# Designing a minibinder for a Deinococcus OmpR family regulator

The target, a DNA-binding response regulator of the OmpR family from Deinococcus: MTLSPHSSTVTVLLVEDDVVIRTLQRFVLTRAGLSVVECADLSDAETYLRAHTPDVIVLDLNLPGGHGLNLLPEIDRHRTAVLVMTSMGQQHTQNTSGDLGDDFMTKPFDPKTFVLRIQKLARRWQV

The starting binder, 65 residues long: MTPEERAEYERVEARFGEILARYNAGEISEEEQFRQLVAAIEAAKGKPPYFQLMLEMARRVLESQ

Modelled complex:
């Protein structure tokens, strides 16, 4: 039987097709005490969300099989916070609206900032 | 991407698959997995900009340790 730490363990869903970037993200987050679920594409993420509700989603906009924002209708934004990851050069030529995500970061990412942003987002649901 | 760059990318991807399989089988630690993934990128020939981005991110993670 596998018992997860309840209530005190934040679950982060990583939606990133690049195995190196995704592994770097996982490594940083697991060392910070977060529980991590990895999805390499939109389809896997949709399947996970139909059965589970993570505390935070880290969502890459450039995914195989479709634009990452197509995942947004599957997310209960009252229970799950969204951190949007963008590549350099896709910056704010327009206002980045709250409809895209609750926060955003560019790649390459700073590990300390990455952890702090996710922890801040996760704390919104652990009052 | 040139044909040689694509072949090198595929070689690196195959190496990642091997490393991840060993990690998932419990044969290597998470830290060893990370070191081997970074080493695979560093060994890649003709580092296209995407590999340079990956190395930059990996370097930042190592510095945060």
């Amino acid at each position: 039987m596998t018992l997860s730490p309840h209530s005190s363990t934040v679950t982060v869903l990583l939606v990133e097709d690049d195995v190196v970037i995704r592994t770097l993200q996982r490594f940083v987050l697991t060392r910070a005490g977060l529980s991590v679920v990895e999805c390499a594409d939109l389809s896997d993420a949709e399947t996970y969300l139909r059965a589970h509700t993570p505390d935070v989603i880290v969502l890459d906009l450039n995914l195989p099989g479709g634009h990452g924002l197509n995942l947004l209708p599957e997310i209960d934004r009252h229970r799950t916070a969204v951190l949007v990851m963008t590549s350099m050069g896709q910056q704010h030529t327009q206002n980045t609206s709250g409809d895209l995500g609750d926060d955003f970061m560019t790649k390459p990412f700073d590990p300390k900032t990455f952890v702090l942003r996710i922890q801040k987002l996760a704390r919104r649901w652990q009052v | 991407m040139t044909p040689e760059e694509r072949a090198e990318y595929e070689r690196v991807e195959a190496r990642f698959g091997e490393i991840l399989a060993r990690y998932n089988a419990g044969e290597i630690s998470e830290e060893e997995q990370f070191r081997q993934l970074v080493a695979a990128i560093e060994a890649a020939k003709g580092k296209p900009p995407y590999f340079q981005l990956m190395l930059e991110m990996a370097r930042r993670v190592l510095e945060s340790q």

The site combines helical target residues, among them V19, V20, I21, T23, L24, R26, F27 and V28, with nearby D18 and the stretch from K107 to P111. The binder meets it with three helices. All structures and outcomes here are computed rather than measured, so real binding may differ. Each step makes one change to the parent sequence, meaning the best binder so far.

1. What does M54E do in the binder's third helix? Computed binding goes up. Methionine touches only target V20, whereas glutamate lies against D18, V20 and I21. Binder L53 also gains target I21 and K107, and binder Q33 gains target T23, though binder V61 loses P111. The broader contact may outweigh the repulsion expected near D18. M54E joins the parent sequence.

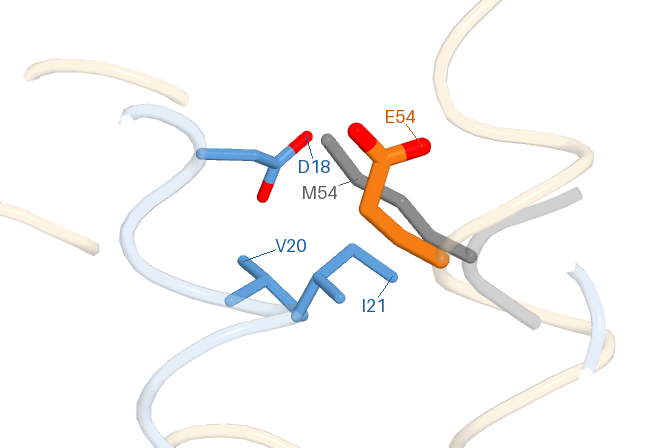
M54E beside target D18, V20 and I21, with the old side chain gray, the new one orange and target residues blue. Dashes in these pictures mark polar contacts in a single prediction; the description keeps to bonds found in a majority of the models.

2. How does F16V fare in the first helix? Computed binding goes down, so F16 stays. Both side chains rest against target V19 and V20, but the smaller valine probably covers this nonpolar pair less fully than the ring does.

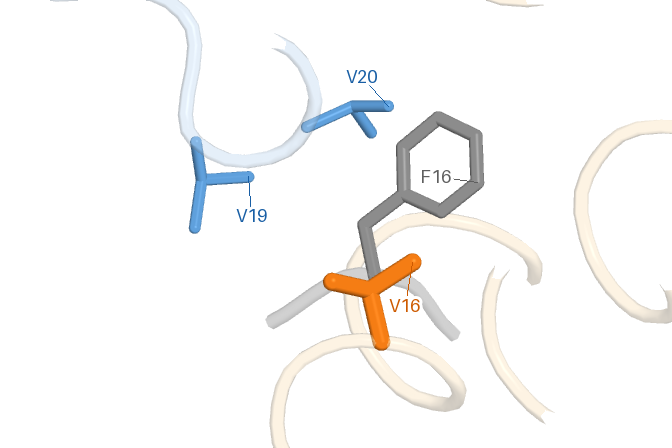
F16V with target V19 and V20.

3. What follows from I41E in the second helix? Computed binding falls sharply, and I41 is retained. Isoleucine sits against target V20, while the variant cannot be placed on the target with confidence. A charge in a nonpolar spot may disturb either the interface or the binder's own fold.

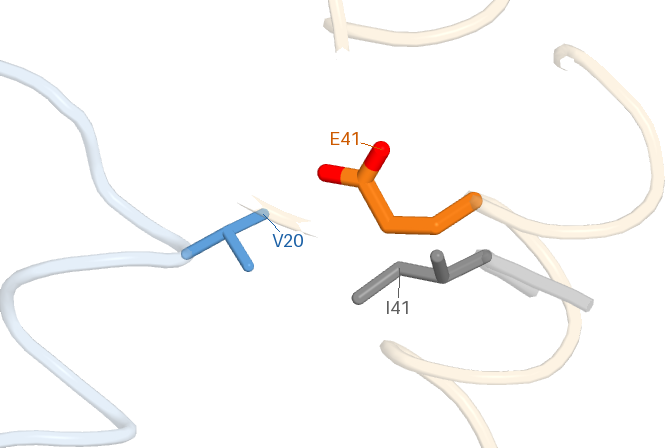
I41E near target V20.

4. What happens with V61F in the third helix? It lowers computed binding and is set aside. Valine meets target L24, F27 and V28, but phenylalanine misses V28. Despite added contacts elsewhere with target T23 and L24, the binder loses polar links from Y23 to target R26 and from E30 to target R26 and T30. The bulky ring may shift how the binder sits.

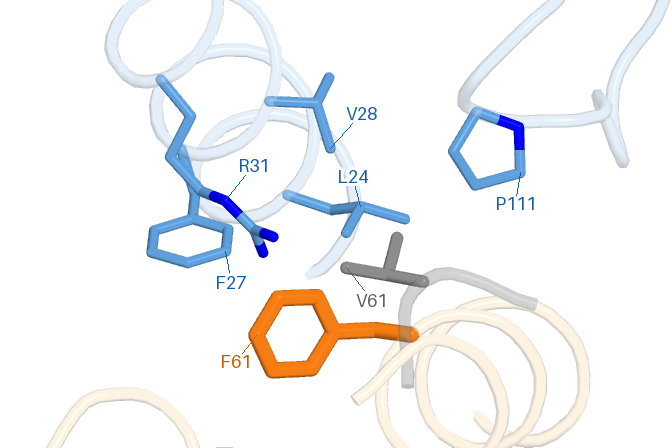
V61F among target L24, F27, V28, R31 and P111.

5. Where does F34I, in the second helix, take the design? Computed binding rises, and the change is carried forward. Isoleucine keeps the ring's contacts with target L24 and F27, and binder A58 now reaches L24 too. A more compact hydrophobic side chain plausibly lets the helices settle closer together.

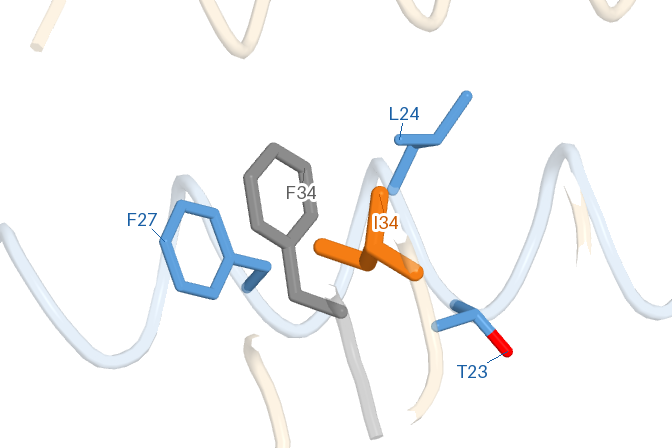
F34I with target T23, L24 and F27.

6. What is the effect of E30S in the same helix? Computed binding goes up. Glutamate forms a salt bridge with target R26, hydrogen bonds to target T30 and leans on F27. Serine keeps the F27 contact and hydrogen bonds to R26. Losing a salt bridge would not explain a gain, so perhaps a small residue simply fits more easily. The parent sequence now carries M54E+F34I+E30S.

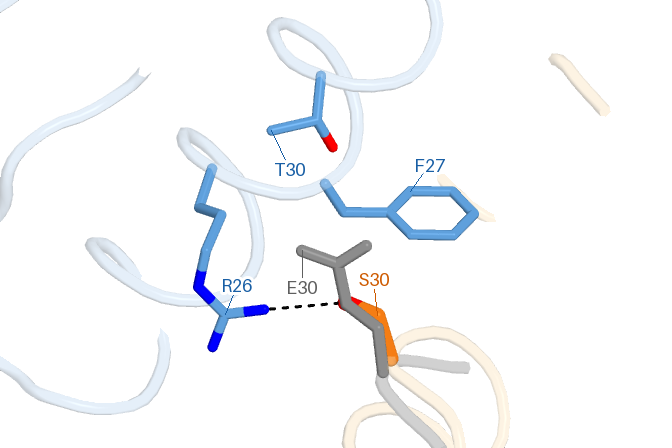
E30S beside target R26, F27 and T30.

7. How does the design respond to F16R? Computed binding drops steeply, and the parent sequence stands. Arginine still touches target V19 and V20 and adds a salt bridge to D18, while binder L53 gains target I21. These additions apparently cannot make up for replacing an aromatic ring with a charged group beside two valines.

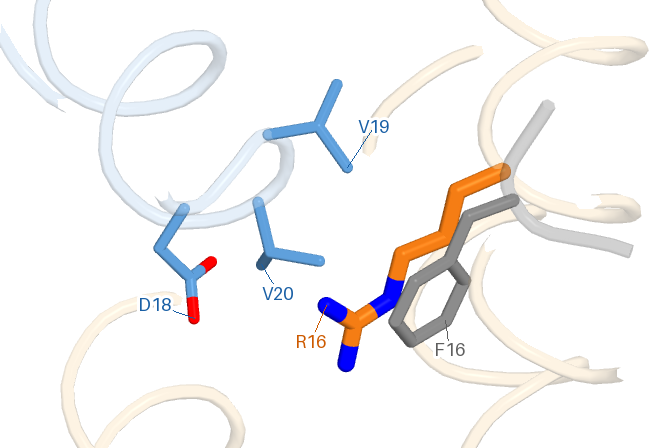
F16R with target D18, V19 and V20.

8. What does Q33S do in the second helix? This step brings computed binding down, so Q33 remains. Glutamine hydrogen bonds to target T23 and R26, whereas serine, probably too short, makes no lasting contact. Hydrogen bonds from binder S30 to target R26 and from binder Q65 to target R31 also disappear.

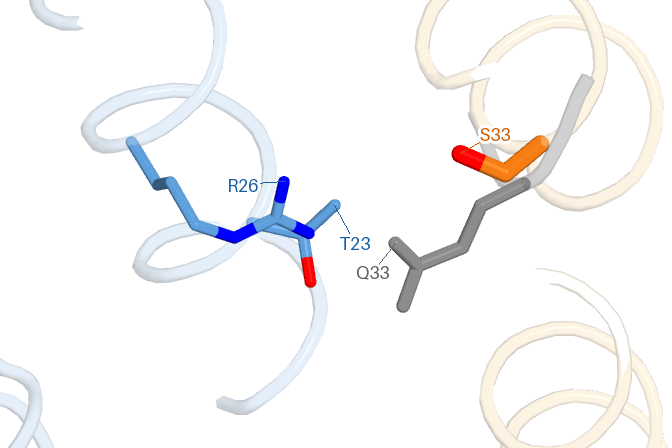
Q33S with target T23 and R26.

9. What about F16K? Computed binding goes down a long way, and the change is dropped. Lysine touches target V19 and V20 just as phenylalanine does, so the contacts alone do not explain the loss. As with arginine, a flexible, charged side chain seems ill suited to this patch.

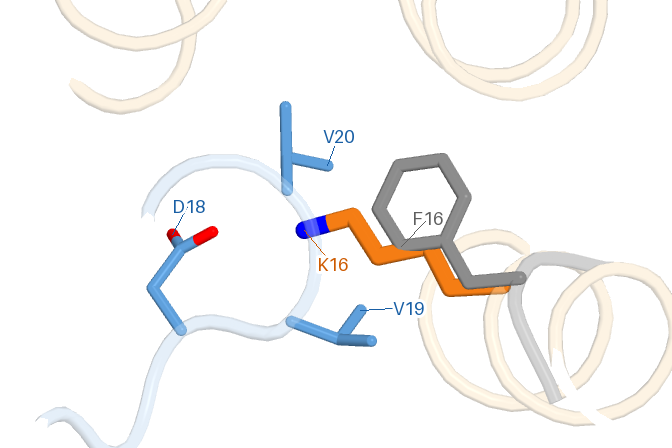
F16K near target D18, V19 and V20.

10. What comes of Y23Q in the first helix? Computed binding declines, and tyrosine is kept. It both lies against target R26 and hydrogen bonds to it, while glutamine only grazes it. Binder Q33 also loses its hydrogen bond to target T23, suggesting that the ring helps organize this polar cluster.

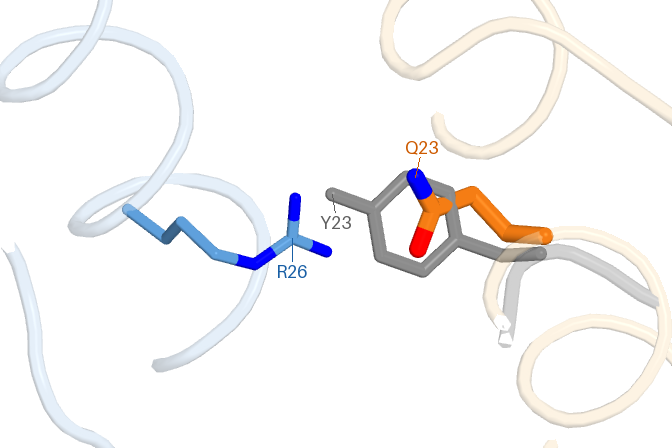
Y23Q beside target R26.

11. How does L20T, also in the first helix, turn out? Computed binding stays about level, and the parent sequence keeps leucine. Either residue only brushes target V19, which may be why a smaller, more polar side chain makes little difference.

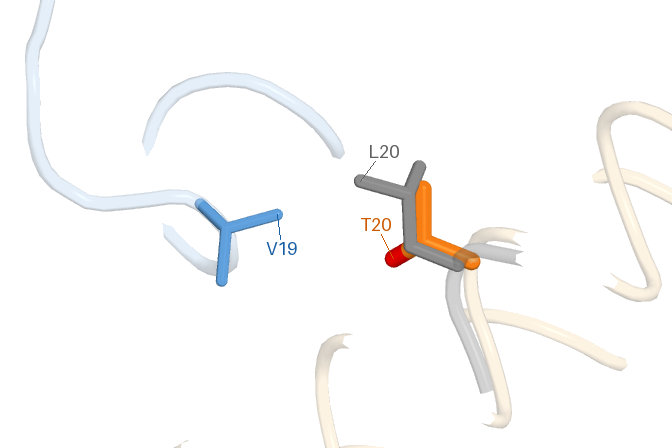
L20T near target V19.

12. What does E31I bring to the second helix? It sends computed binding far down and is not kept. Glutamate rests against target F27, but the variant has no reliably predicted position on the target. That one contact does not explain so large a loss, since isoleucine could in principle pack against a ring too.

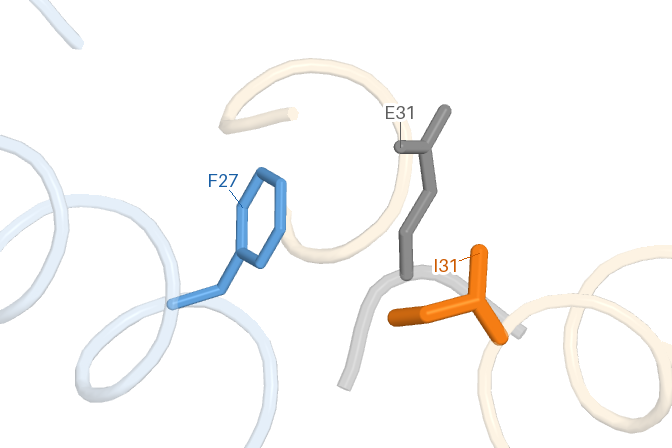
E31I near target F27, with the variant laid onto the parent sequence's pose.

13. What is the result of F16N? Computed binding goes down, leaving F16 in place. Asparagine holds on to target V19 but loses V20. Binder L20 and L53 gain contacts with target V19 and I21 respectively, apparently too little to replace the ring's nonpolar surface.

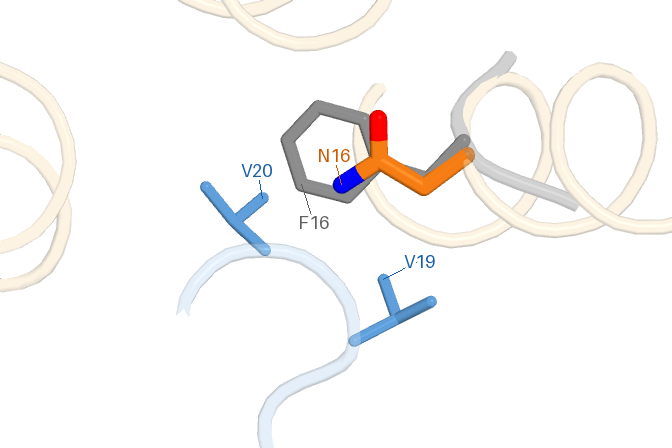
F16N with target V19 and V20.

14. How does S30G compare with the parent sequence? Computed binding is essentially unchanged, and serine stays. Glycine gives up the hydrogen bond to target R26 and scarcely reaches F27. This suggests that the gain in step 6 owes more to removing glutamate than to serine's hydroxyl.

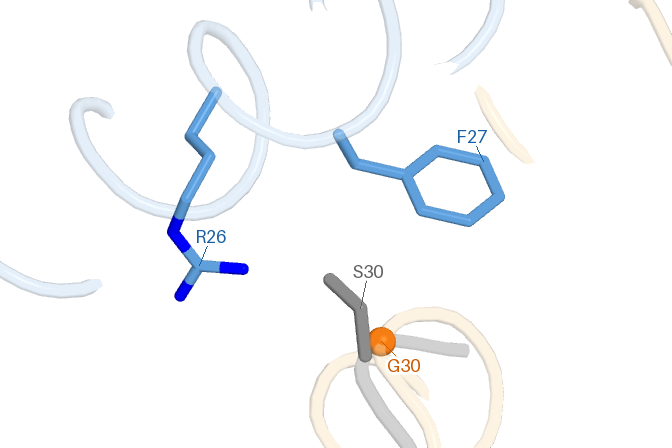
S30G beside target R26 and F27.

15. What does V61F do now that the binder carries I34 and S30? Computed binding falls heavily, so valine remains. The ring keeps target L24 and V28 and reaches F109 and P111, but it loses F27, and binder R60 loses P111. In both backgrounds, phenylalanine gives up part of the trio that valine touches, which points to a space suited to the smaller residue.

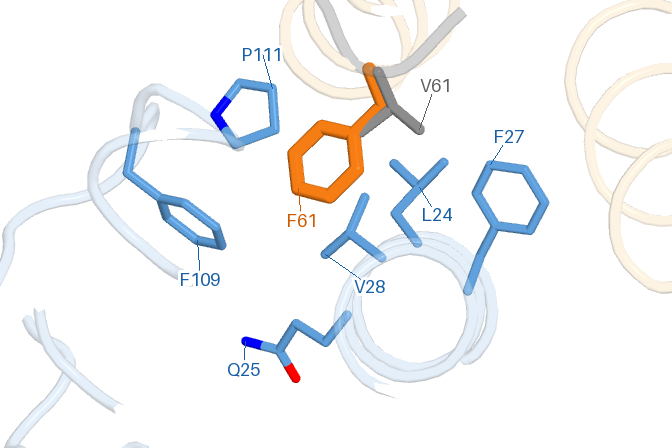
V61F among target L24, Q25, F27, V28, F109 and P111.

16. And F16S? Computed binding goes down sharply, and the change is discarded. Serine hardly reaches target V19 and V20, probably leaving bare much of what the ring covers. Binder L20 and I41 pick up contacts with those valines, but binder E31 loses target F27.

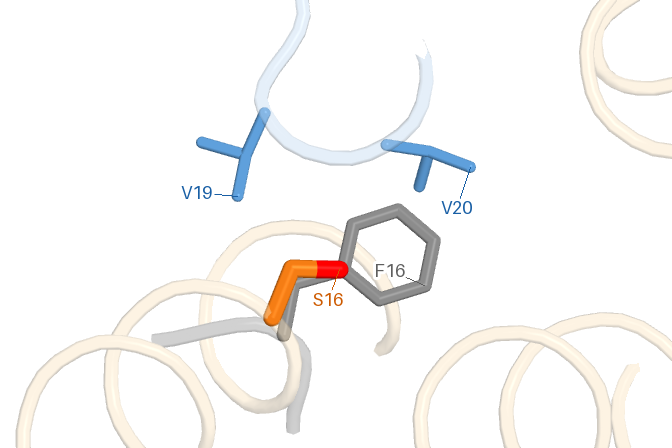
F16S with target V19 and V20.

17. What happens with I34L? Computed binding decreases, so I34 is retained. Both isomers touch target L24 and F27. Binder S30 loses F27, while binder L20 and V61 gain target V19 and P111 respectively. These shifts give no clear cause, though isoleucine's branching near the backbone may fit this surface better.

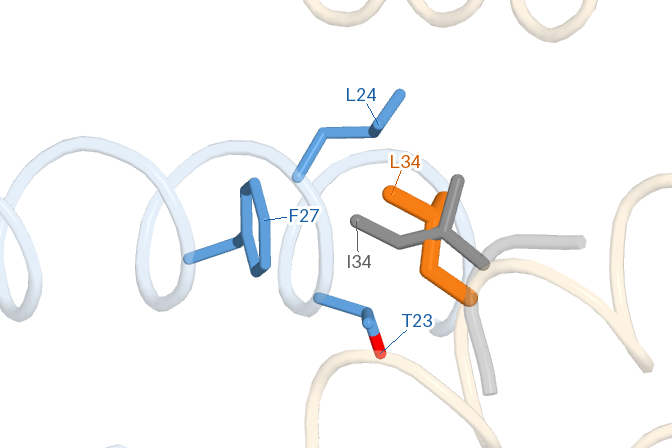
I34L with target T23, L24 and F27.

18. How does I34W fare? Computed binding drops by a wide margin, and isoleucine again stays. Its contacts with target L24 and F27 give way to a complex too uncertain to interpret. Tryptophan is probably too large, in keeping with the preference for isoleucine over phenylalanine.

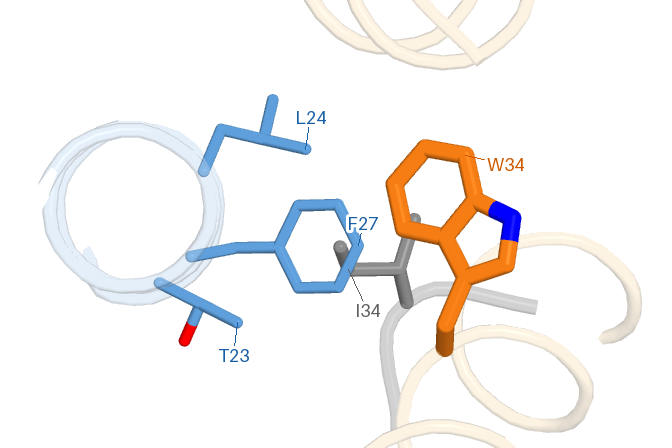
I34W near target T23, L24 and F27.

19. What follows from E54Q? Computed binding holds about steady, and E54 is kept. Glutamine removes the like-charge pairing with target D18 and hydrogen bonds to it, still touching V20 but losing I21. These effects may cancel, and the negative charge seems unnecessary for the gain in step 1.

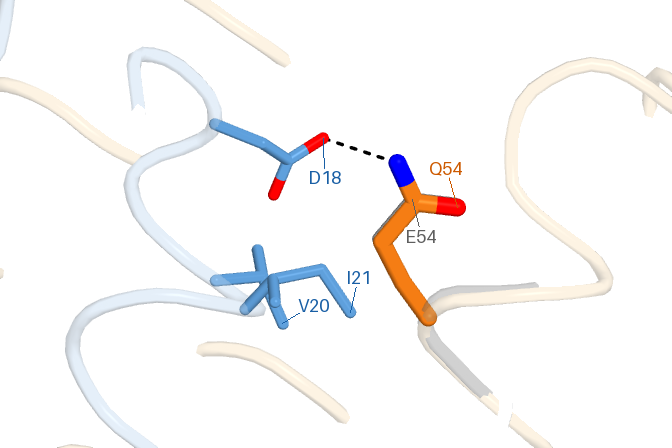
E54Q beside target D18, V20 and I21.

The best design overall carries E30S+F34I+M54E, with a confidently predicted interface and computed binding far above that of the start. Its sequence is: MTPEERAEYERVEARFGEILARYNAGEISSEEQIRQLVAAIEAAKGKPPYFQLELEMARRVLESQ

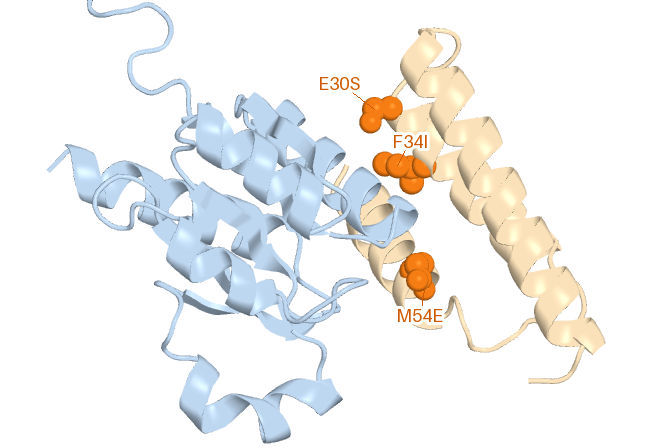
The whole final complex, with the target pale blue, the binder pale orange and side chains that differ from the start as orange spheres.

The predictions favor a binder whose hydrophobic side chains match each patch in size and shape. Binder F16 covers target V19 and V20, binder I34 fits against L24 and F27, and binder V61 spans L24, F27 and V28. Binder L53, M57 and R60 line the target's K107 to P111 stretch, though no step tests them.

Around these contacts, the predictions favor polar residues with enough reach: binder Y23 and Q33 for target R26, with Q33 also bonding to target T23. Binder position 54 does about equally well with glutamate or glutamine, position 30 prefers serine or glycine to glutamate, and position 20 accepts leucine or threonine.

The changes to avoid in the binder are smaller or charged residues at 16, aromatic rings or leucine at 34, phenylalanine at 61, glutamate at 41 and isoleucine at 31. At both 16 and 30, the residue that forms a salt bridge has lower computed binding than one that does not, so fit appears to matter more at these positions than charge pairing.